This 80-residue minibinder was designed against the Costars domain-containing protein from Rhizoctonia solani; the sequence used may be only one domain of it. The structures and the verdicts on binding were all computed, and nothing here was measured.

Target sequence: MVNTEKEVELLKKEIKRLGEKPPAGQPGIAVVKFGKLVLDERVNNTFEALNNTLRSAKRKGVLTFQGEMLLQGAHNNVDVVLLQDESNEQ
Starting design: SEEELLRRQTRAIERLLGTVEGFDPRYADLVRDLREAYRKYSREPAAVILREVGKVLARHDISEELREAIFISFAYILSQ

Structure prediction before any mutation:
């Protein structure tokens, strides 16, 4: 059974690898388009259910994105914004 | 090759359908119908597939936002 905390930590690394620094005046550590994230081979090989990991990370405040269900195609241009890089675990 | 392209297309469609069903199990019937329509027409031109997908989407009681997102995602994958 894969630990959700470990999956979120891996996702943070992928967002930093594939993303860019946010524009001046914008919040976050890194920003990546969902389309770029979902098409990446390493992401596809790492996360069996990327949407579940994204939803968990958003719920924990680690990242944010507009909407709830991100679909390859329709949501390719949605920004996934990494908000924190350190664990806030108990 | 045409068969390799079809395999990649089908994997992408299955990922899309898995995402929808995984989001909420109430979409299980929608996903089943979409999968069936895709598999029946998968070797046809994209316009034919999309027409049949649109018919399935119209039959289900889902939000217009979700209906549009699924249709656009099918169109995107089929254009690859």

The starting design laid two of its helices, 1 and 4, against the target. Its main landing place was the target loop from E68 to N76, with helix residues such as N51 and R55 alongside. From binder helix 1, L16, T19 and V20 packed against target L71, T19 also touched N51, and V20 also touched M69. Binder F23 sat among target R55, E68 and M69. From helix 4, binder L66 met M69, I72 met A74, and Y76 lay on Q72 and G73. Binder S73 used its side chain to hydrogen-bond the backbone of Q72 and A74.

## Variant 1: I72L + S73K

The I72L + S73K variant was predicted to lose a great deal of affinity for the target. Both mutations sat on binder helix 4, where I72 had packed on target A74 and S73 had hydrogen-bonded the backbone of Q72 and A74. The model could not place the new side chains reliably, so their contacts can't be read. Lysine is much larger than serine and charged, which probably suited this close backbone contact poorly. The starting design stayed the best so far.

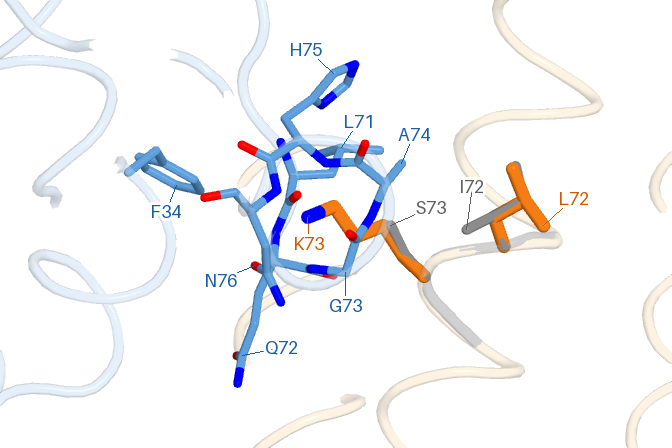
S73K and I72L, laid onto the earlier design's pose near target L71, Q72, G73 and A74, with old side chains gray, new ones orange and target residues blue. Here and below, any dashes link polar atoms that lie close in one sampled model; the text follows the consensus of the predictions, so the two can differ.

## Variant 2: L66Q + I70E

L66Q + I70E and its consequence for complex formation: a large predicted loss. On binder helix 4, L66 had packed on target M69, while I70 had only grazed L71. No trustworthy placement emerged for either replacement. Both mutations put polar or charged groups where the target offered greasy side chains, a likely reason for the drop, though the two effects can't be separated. Neither was carried forward.

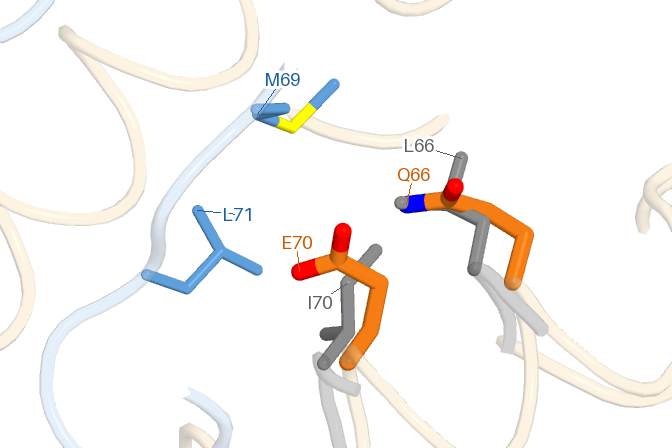
L66Q and I70E, laid onto the earlier design's pose beside target M69 and L71.

## Variant 3: V20F + F23Y

Here's what V20F + F23Y did to this binder: it lowered the predicted affinity plainly. Both residues sat on helix 1. F20 kept the valine's packing on target M69 and L71. Y23 still packed on R55 and M69, and exchanged its packing on E68 for a hydrogen bond. Elsewhere, binder T19 gained contact with M69 while L66 lost it. The added bulk at 20 may have shifted the fit, but the contacts don't settle it. The starting design remained the reference.

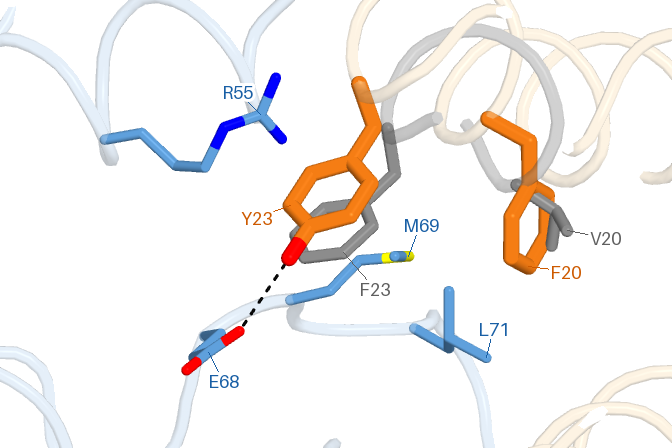
F23Y and V20F with target R55, E68, M69 and L71.

## Variant 4: F23L + L66M

With F23L + L66M applied to the binder, predicted binding went down sharply. L23, on helix 1, still packed on target R55 and M69 but lost E68. M66, on helix 4, kept its packing on M69, and binder Y76 picked up a hydrogen bond to N76. Leucine is smaller than phenylalanine and has no aromatic ring, so it probably filled the spot less well. The starting design still stood.

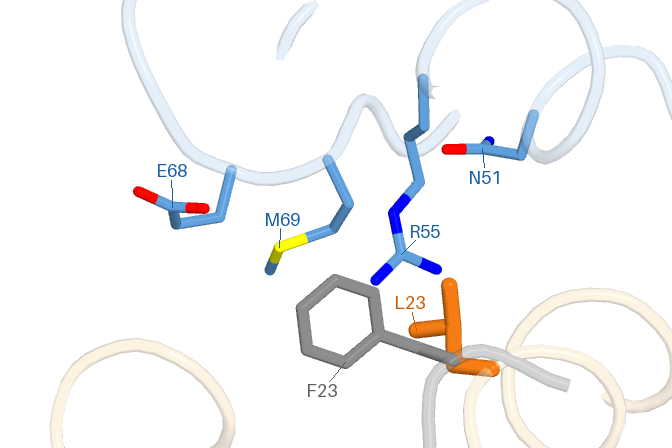
F23L with target N51, R55, E68 and M69.

## Variant 5: A12R + T19V

With A12R + T19V applied, binding to the target was presumably enhanced, by a plain margin. Both positions were on helix 1. A12 had made no steady contact with the target; R12 reached L39 and Q72, but only lightly. V19 kept the threonine's packing on N51 and L71. Valine is about threonine's size but nonpolar, which may suit the contact with L71 better. Both mutations were carried forward in the new best design so far, without showing which mattered more.

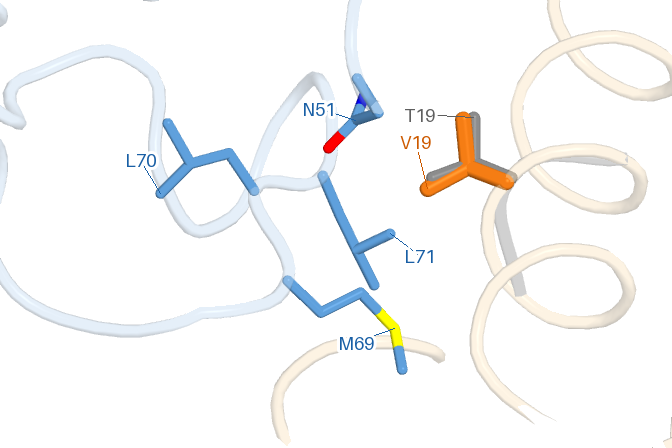
T19V with target N51, M69, L70 and L71.

## Variant 6: F23W + Y76K

F23W + Y76K on the binder: predicted binding far down against the best design so far. W23 kept all three of phenylalanine's partners, target R55, E68 and M69, and binder V19 gained packing on M69. On helix 4, Y76 had packed on Q72 and G73 and hydrogen-bonded N76; K76 kept only G73. Losing the aromatic ring at 76 is a plausible cause, though tryptophan's extra bulk at 23 could also have hurt. Neither mutation was kept.

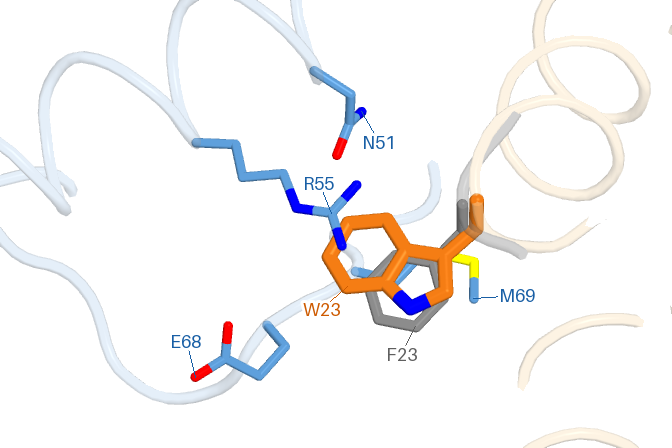
F23W with target N51, R55, E68 and M69.

## Variant 7: G22D + F23M

The G22D + F23M variant was predicted to lose much of its affinity for the target. G22, on helix 1, had lightly touched target R55; D22 touched R55 and N52, no more firmly. M23 still packed on R55, E68 and M69. The listed contacts therefore don't explain so large a fall, although methionine did give up the aromatic ring. The best design so far was unchanged.

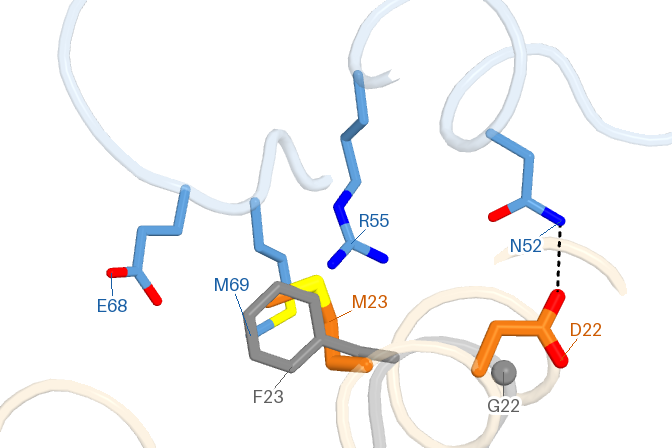
F23M and G22D with target N52, R55, E68 and M69.

## Variant 8: F23Y + S73Q

F23Y + S73Q and its consequence for complex formation: a large predicted loss. F23 had packed on target R55, E68 and M69, and S73 had hydrogen-bonded the backbone of Q72 and A74. Neither new side chain could be positioned with confidence. Glutamine is bulkier than serine and may have crowded the loop, but tyrosine came in at the same time, so the blame can't be assigned. Both were dropped.

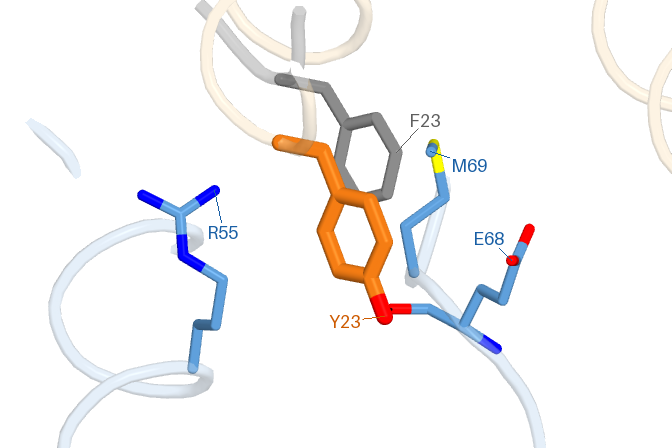
F23Y with target R55, E68 and M69.

## Variant 9: L16N + I70L

Here's what L16N + I70L did to this binder: it raised the predicted affinity plainly. On helix 1, L16 had packed on target L71; N16 kept that contact, added packing on Q72, and hydrogen-bonded the Q72 backbone through its side chain. On helix 4, I70 had only brushed L71, whereas L70 packed on it. Binder R12 also settled onto Q72. A polar side chain at 16 probably suited the loop's exposed backbone. Both mutations were carried forward together.

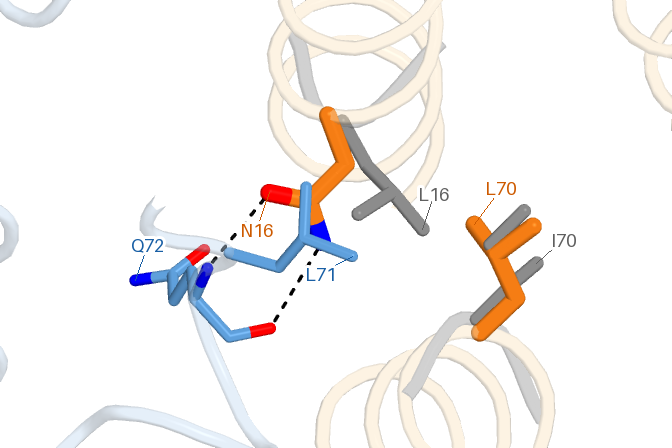
L16N and I70L with target L71 and Q72.

## Variant 10: R15L + Y76P

With R15L + Y76P applied to the binder, predicted binding went down plainly. On helix 1, R15 had hydrogen-bonded target N44; L15 merely skimmed V38 and Q72. On helix 4, P76 lost everything Y76 had held: packing on Q72 and G73, and the hydrogen bond to N76. Binder S73 also lost its hydrogen bonds to the backbone of Q72 and A74. Proline tends to disturb helices, which may explain the damage around 76. The best design so far was kept.

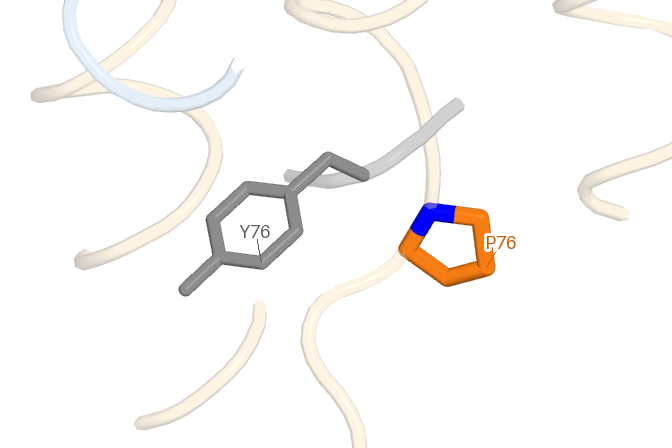
Y76P, with the old binder laid onto the new pose and no target residue close enough to be drawn.

## Variant 11: F23A + S73L

With F23A + S73L applied, binding to the target was presumably much reduced. Phenylalanine's packing on target R55, E68 and M69 and serine's hydrogen bonds to the Q72 and A74 backbone were the contacts at stake. The prediction gave no dependable position for either replacement. Alanine is too small to fill phenylalanine's space, and leucine's side chain cannot hydrogen-bond, so either could have contributed. Neither went forward.

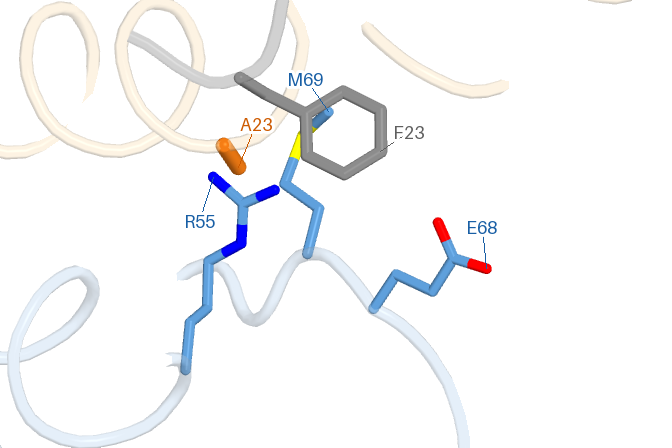
F23A, laid onto the earlier design's pose near target R55, E68 and M69.

## Variant 12: L70M + Y76F

L70M + Y76F on the binder: predicted binding about flat against the best design so far. On helix 4, M70 touched target L71 more weakly than L70 had. F76 kept packing on Q72 and G73 and added L39, but without a hydroxyl it lost the hydrogen bond to N76. Binder R15 gained a hydrogen bond to the N44 backbone, while L66 lost M69. These gains and losses may have balanced out. Neither mutation was adopted.

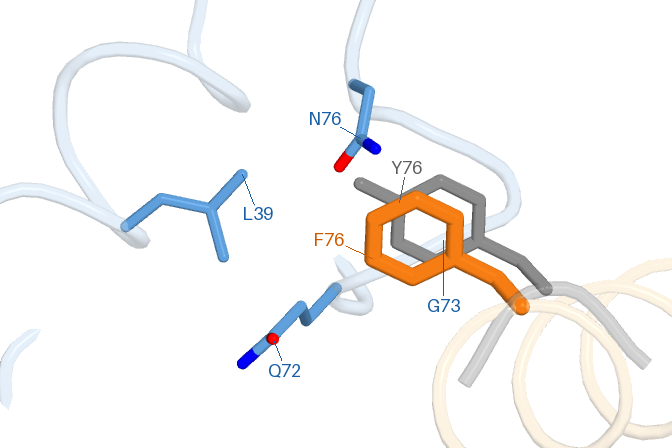
Y76F with target L39, Q72, G73 and N76.

## Variant 13: V19I + L70N

The V19I + L70N variant was predicted to lose affinity for the target, plainly. I19, on helix 1, kept valine's packing on target N51 and L71. N70, on helix 4, barely met L71, where L70 had packed. Binder V20 also lost M69. A polar asparagine facing greasy L71 is the likelier weak point, though isoleucine can't be cleared. The best design so far held.

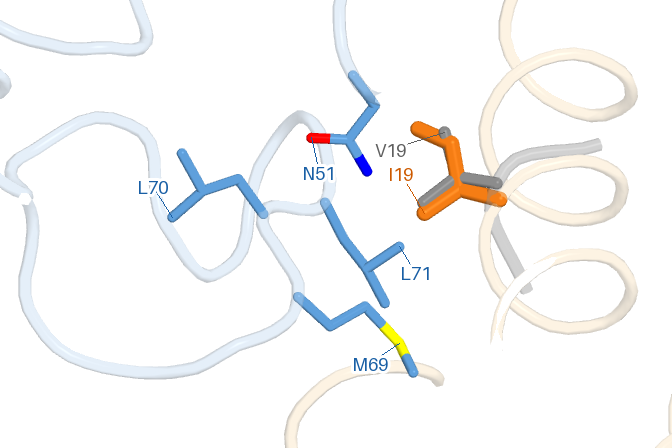
V19I with target N51, M69, L70 and L71.

## Variant 14: V19Q + F23L

V19Q + F23L and its consequence for complex formation: a large predicted loss. Q19 gained hydrogen bonds to target N51 and R55 and packed on N51, M69 and L71. L23 held E68 and M69 but let go of R55, and binder V20 lost M69. The new hydrogen bonds evidently did not compensate; the smaller, non-aromatic leucine may be part of the reason. Both mutations were set aside.

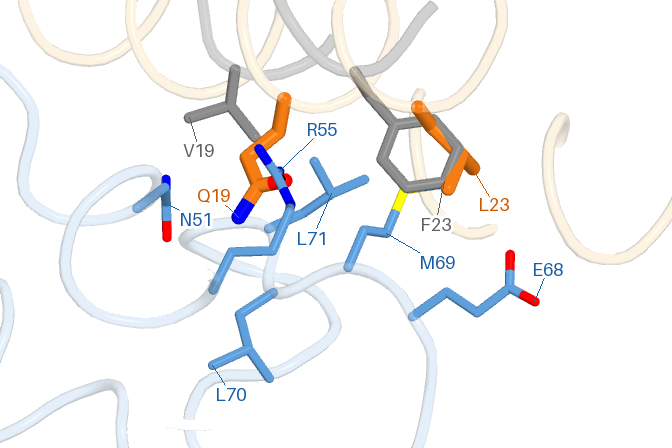
V19Q and F23L with target N51, R55, E68, M69 and L71.

## Variant 15: R15Q + Y76F

Here's what R15Q + Y76F did to this binder: it raised the predicted affinity plainly. Q15 kept the hydrogen bond to target N44 and added one to Q72. F76 packed on L39 and G73, giving up its contacts with Q72 and N76. Nearby, binder R11 hydrogen-bonded the N44 backbone, and R12 hydrogen-bonded the V38 backbone and packed on L39. F23 lost R55. Glutamine's ability to bond two polar partners may have helped, but the pair was not separated. Both mutations were carried forward.

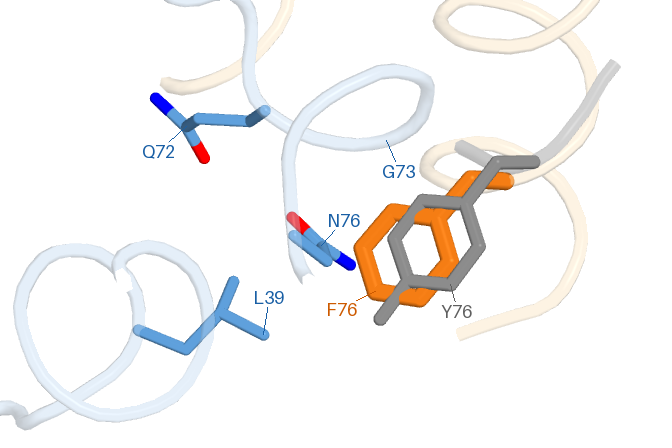
Y76F with target L39, Q72, G73 and N76.

## Variant 16: I72V + I77Y

With I72V + I77Y applied to the binder, predicted binding went down plainly. Both sat on helix 4. V72 kept its packing on target A74, and Y77 turned a faint touch on Q72 into packing plus a hydrogen bond. Yet F76 lost L39 and R11 lost the N44 backbone, while F23 regained R55. The bulkier tyrosine may have disturbed its neighbors, but that is uncertain. The best design so far was unchanged.

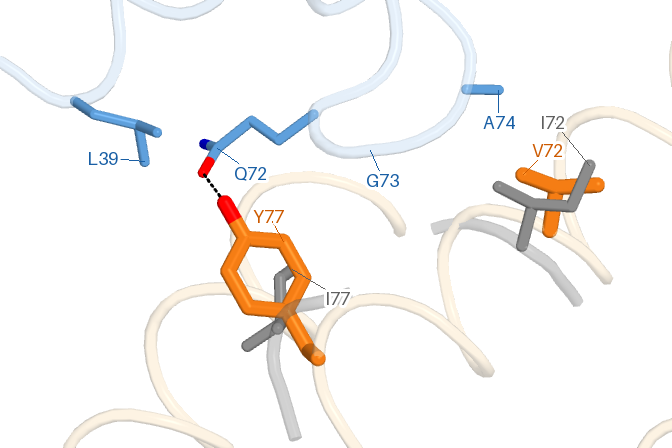
I77Y and I72V with target L39, Q72, G73 and A74.

## Variant 17: R12E + F76M

With R12E + F76M applied, binding to the target was presumably reduced, plainly. R12 had formed a salt bridge with target E41, hydrogen-bonded Q72 and the backbone of V38 and L39, and packed on L39 and Q72. E12 kept only Q72. M76 held G73 but lost L39. Binder R11 and Q15 lost their hydrogen bonds too, though F23 regained R55. Placing a negative charge near E41 probably hurt. Neither mutation was kept.

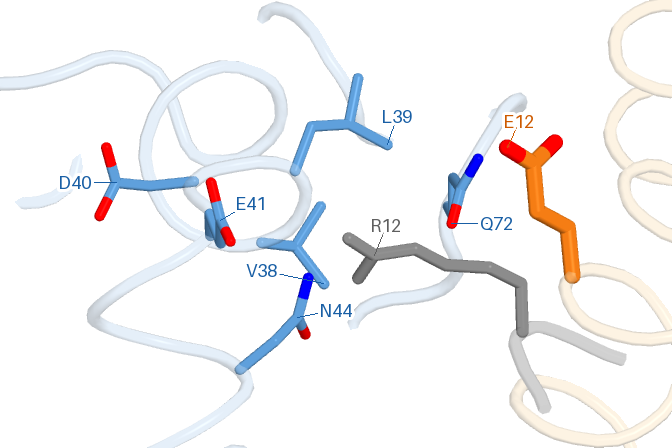
R12E with target V38, L39, E41, N44 and Q72.

## The design that came out best

The overall best was the design from variant 15, carrying A12R, R15Q, L16N, T19V, I70L and Y76F. It was predicted to bind far better than the starting design, with a confidently modelled interface.

Final design: SEEELLRRQTRRIEQNLGVVEGFDPRYADLVRDLREAYRKYSREPAAVILREVGKVLARHDISEELREALFISFAFILSQ

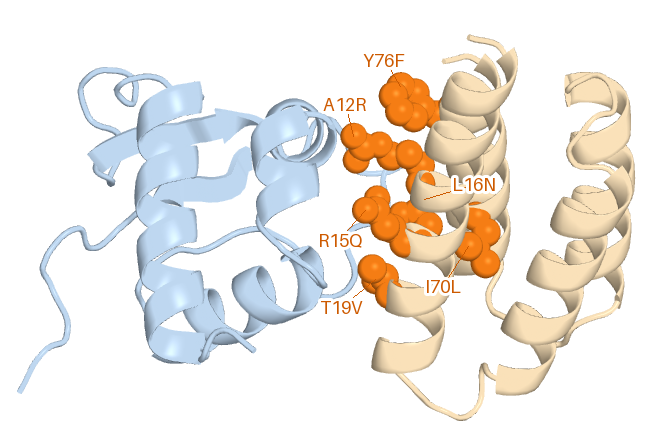
The whole final complex, with the target pale blue, the binder pale orange, and the side chains that differ from the start as orange spheres.

## What this target wants from a binder

The predictions favor two helices gripping the target's E68–N76 loop, with helix 1 also reaching V38 to N51. Because mutations came in pairs, most of these lessons are tentative.

On helix 1, position 23 favored phenylalanine: every variant replacing it, with tyrosine, leucine, tryptophan, methionine or alanine, fared worse. Position 19 favored valine; isoleucine and glutamine both appeared in losing pairs. Positions 15 and 16 favored small or mid-sized polar side chains that can hydrogen-bond N44, Q72 and the loop backbone. Position 12 favored a positive charge near E41, and a negative one is best avoided.

On helix 4, position 73 favored serine, since larger lysine, glutamine and leucine all came with large losses. Position 70 favored a nonpolar residue against L71: leucine was in a winning pair and methionine in a neutral one, while glutamate and asparagine were in losing ones. Position 76 favored an aromatic ring; lysine, proline and methionine each accompanied a loss. L66 and I72 are best left alone until tested singly.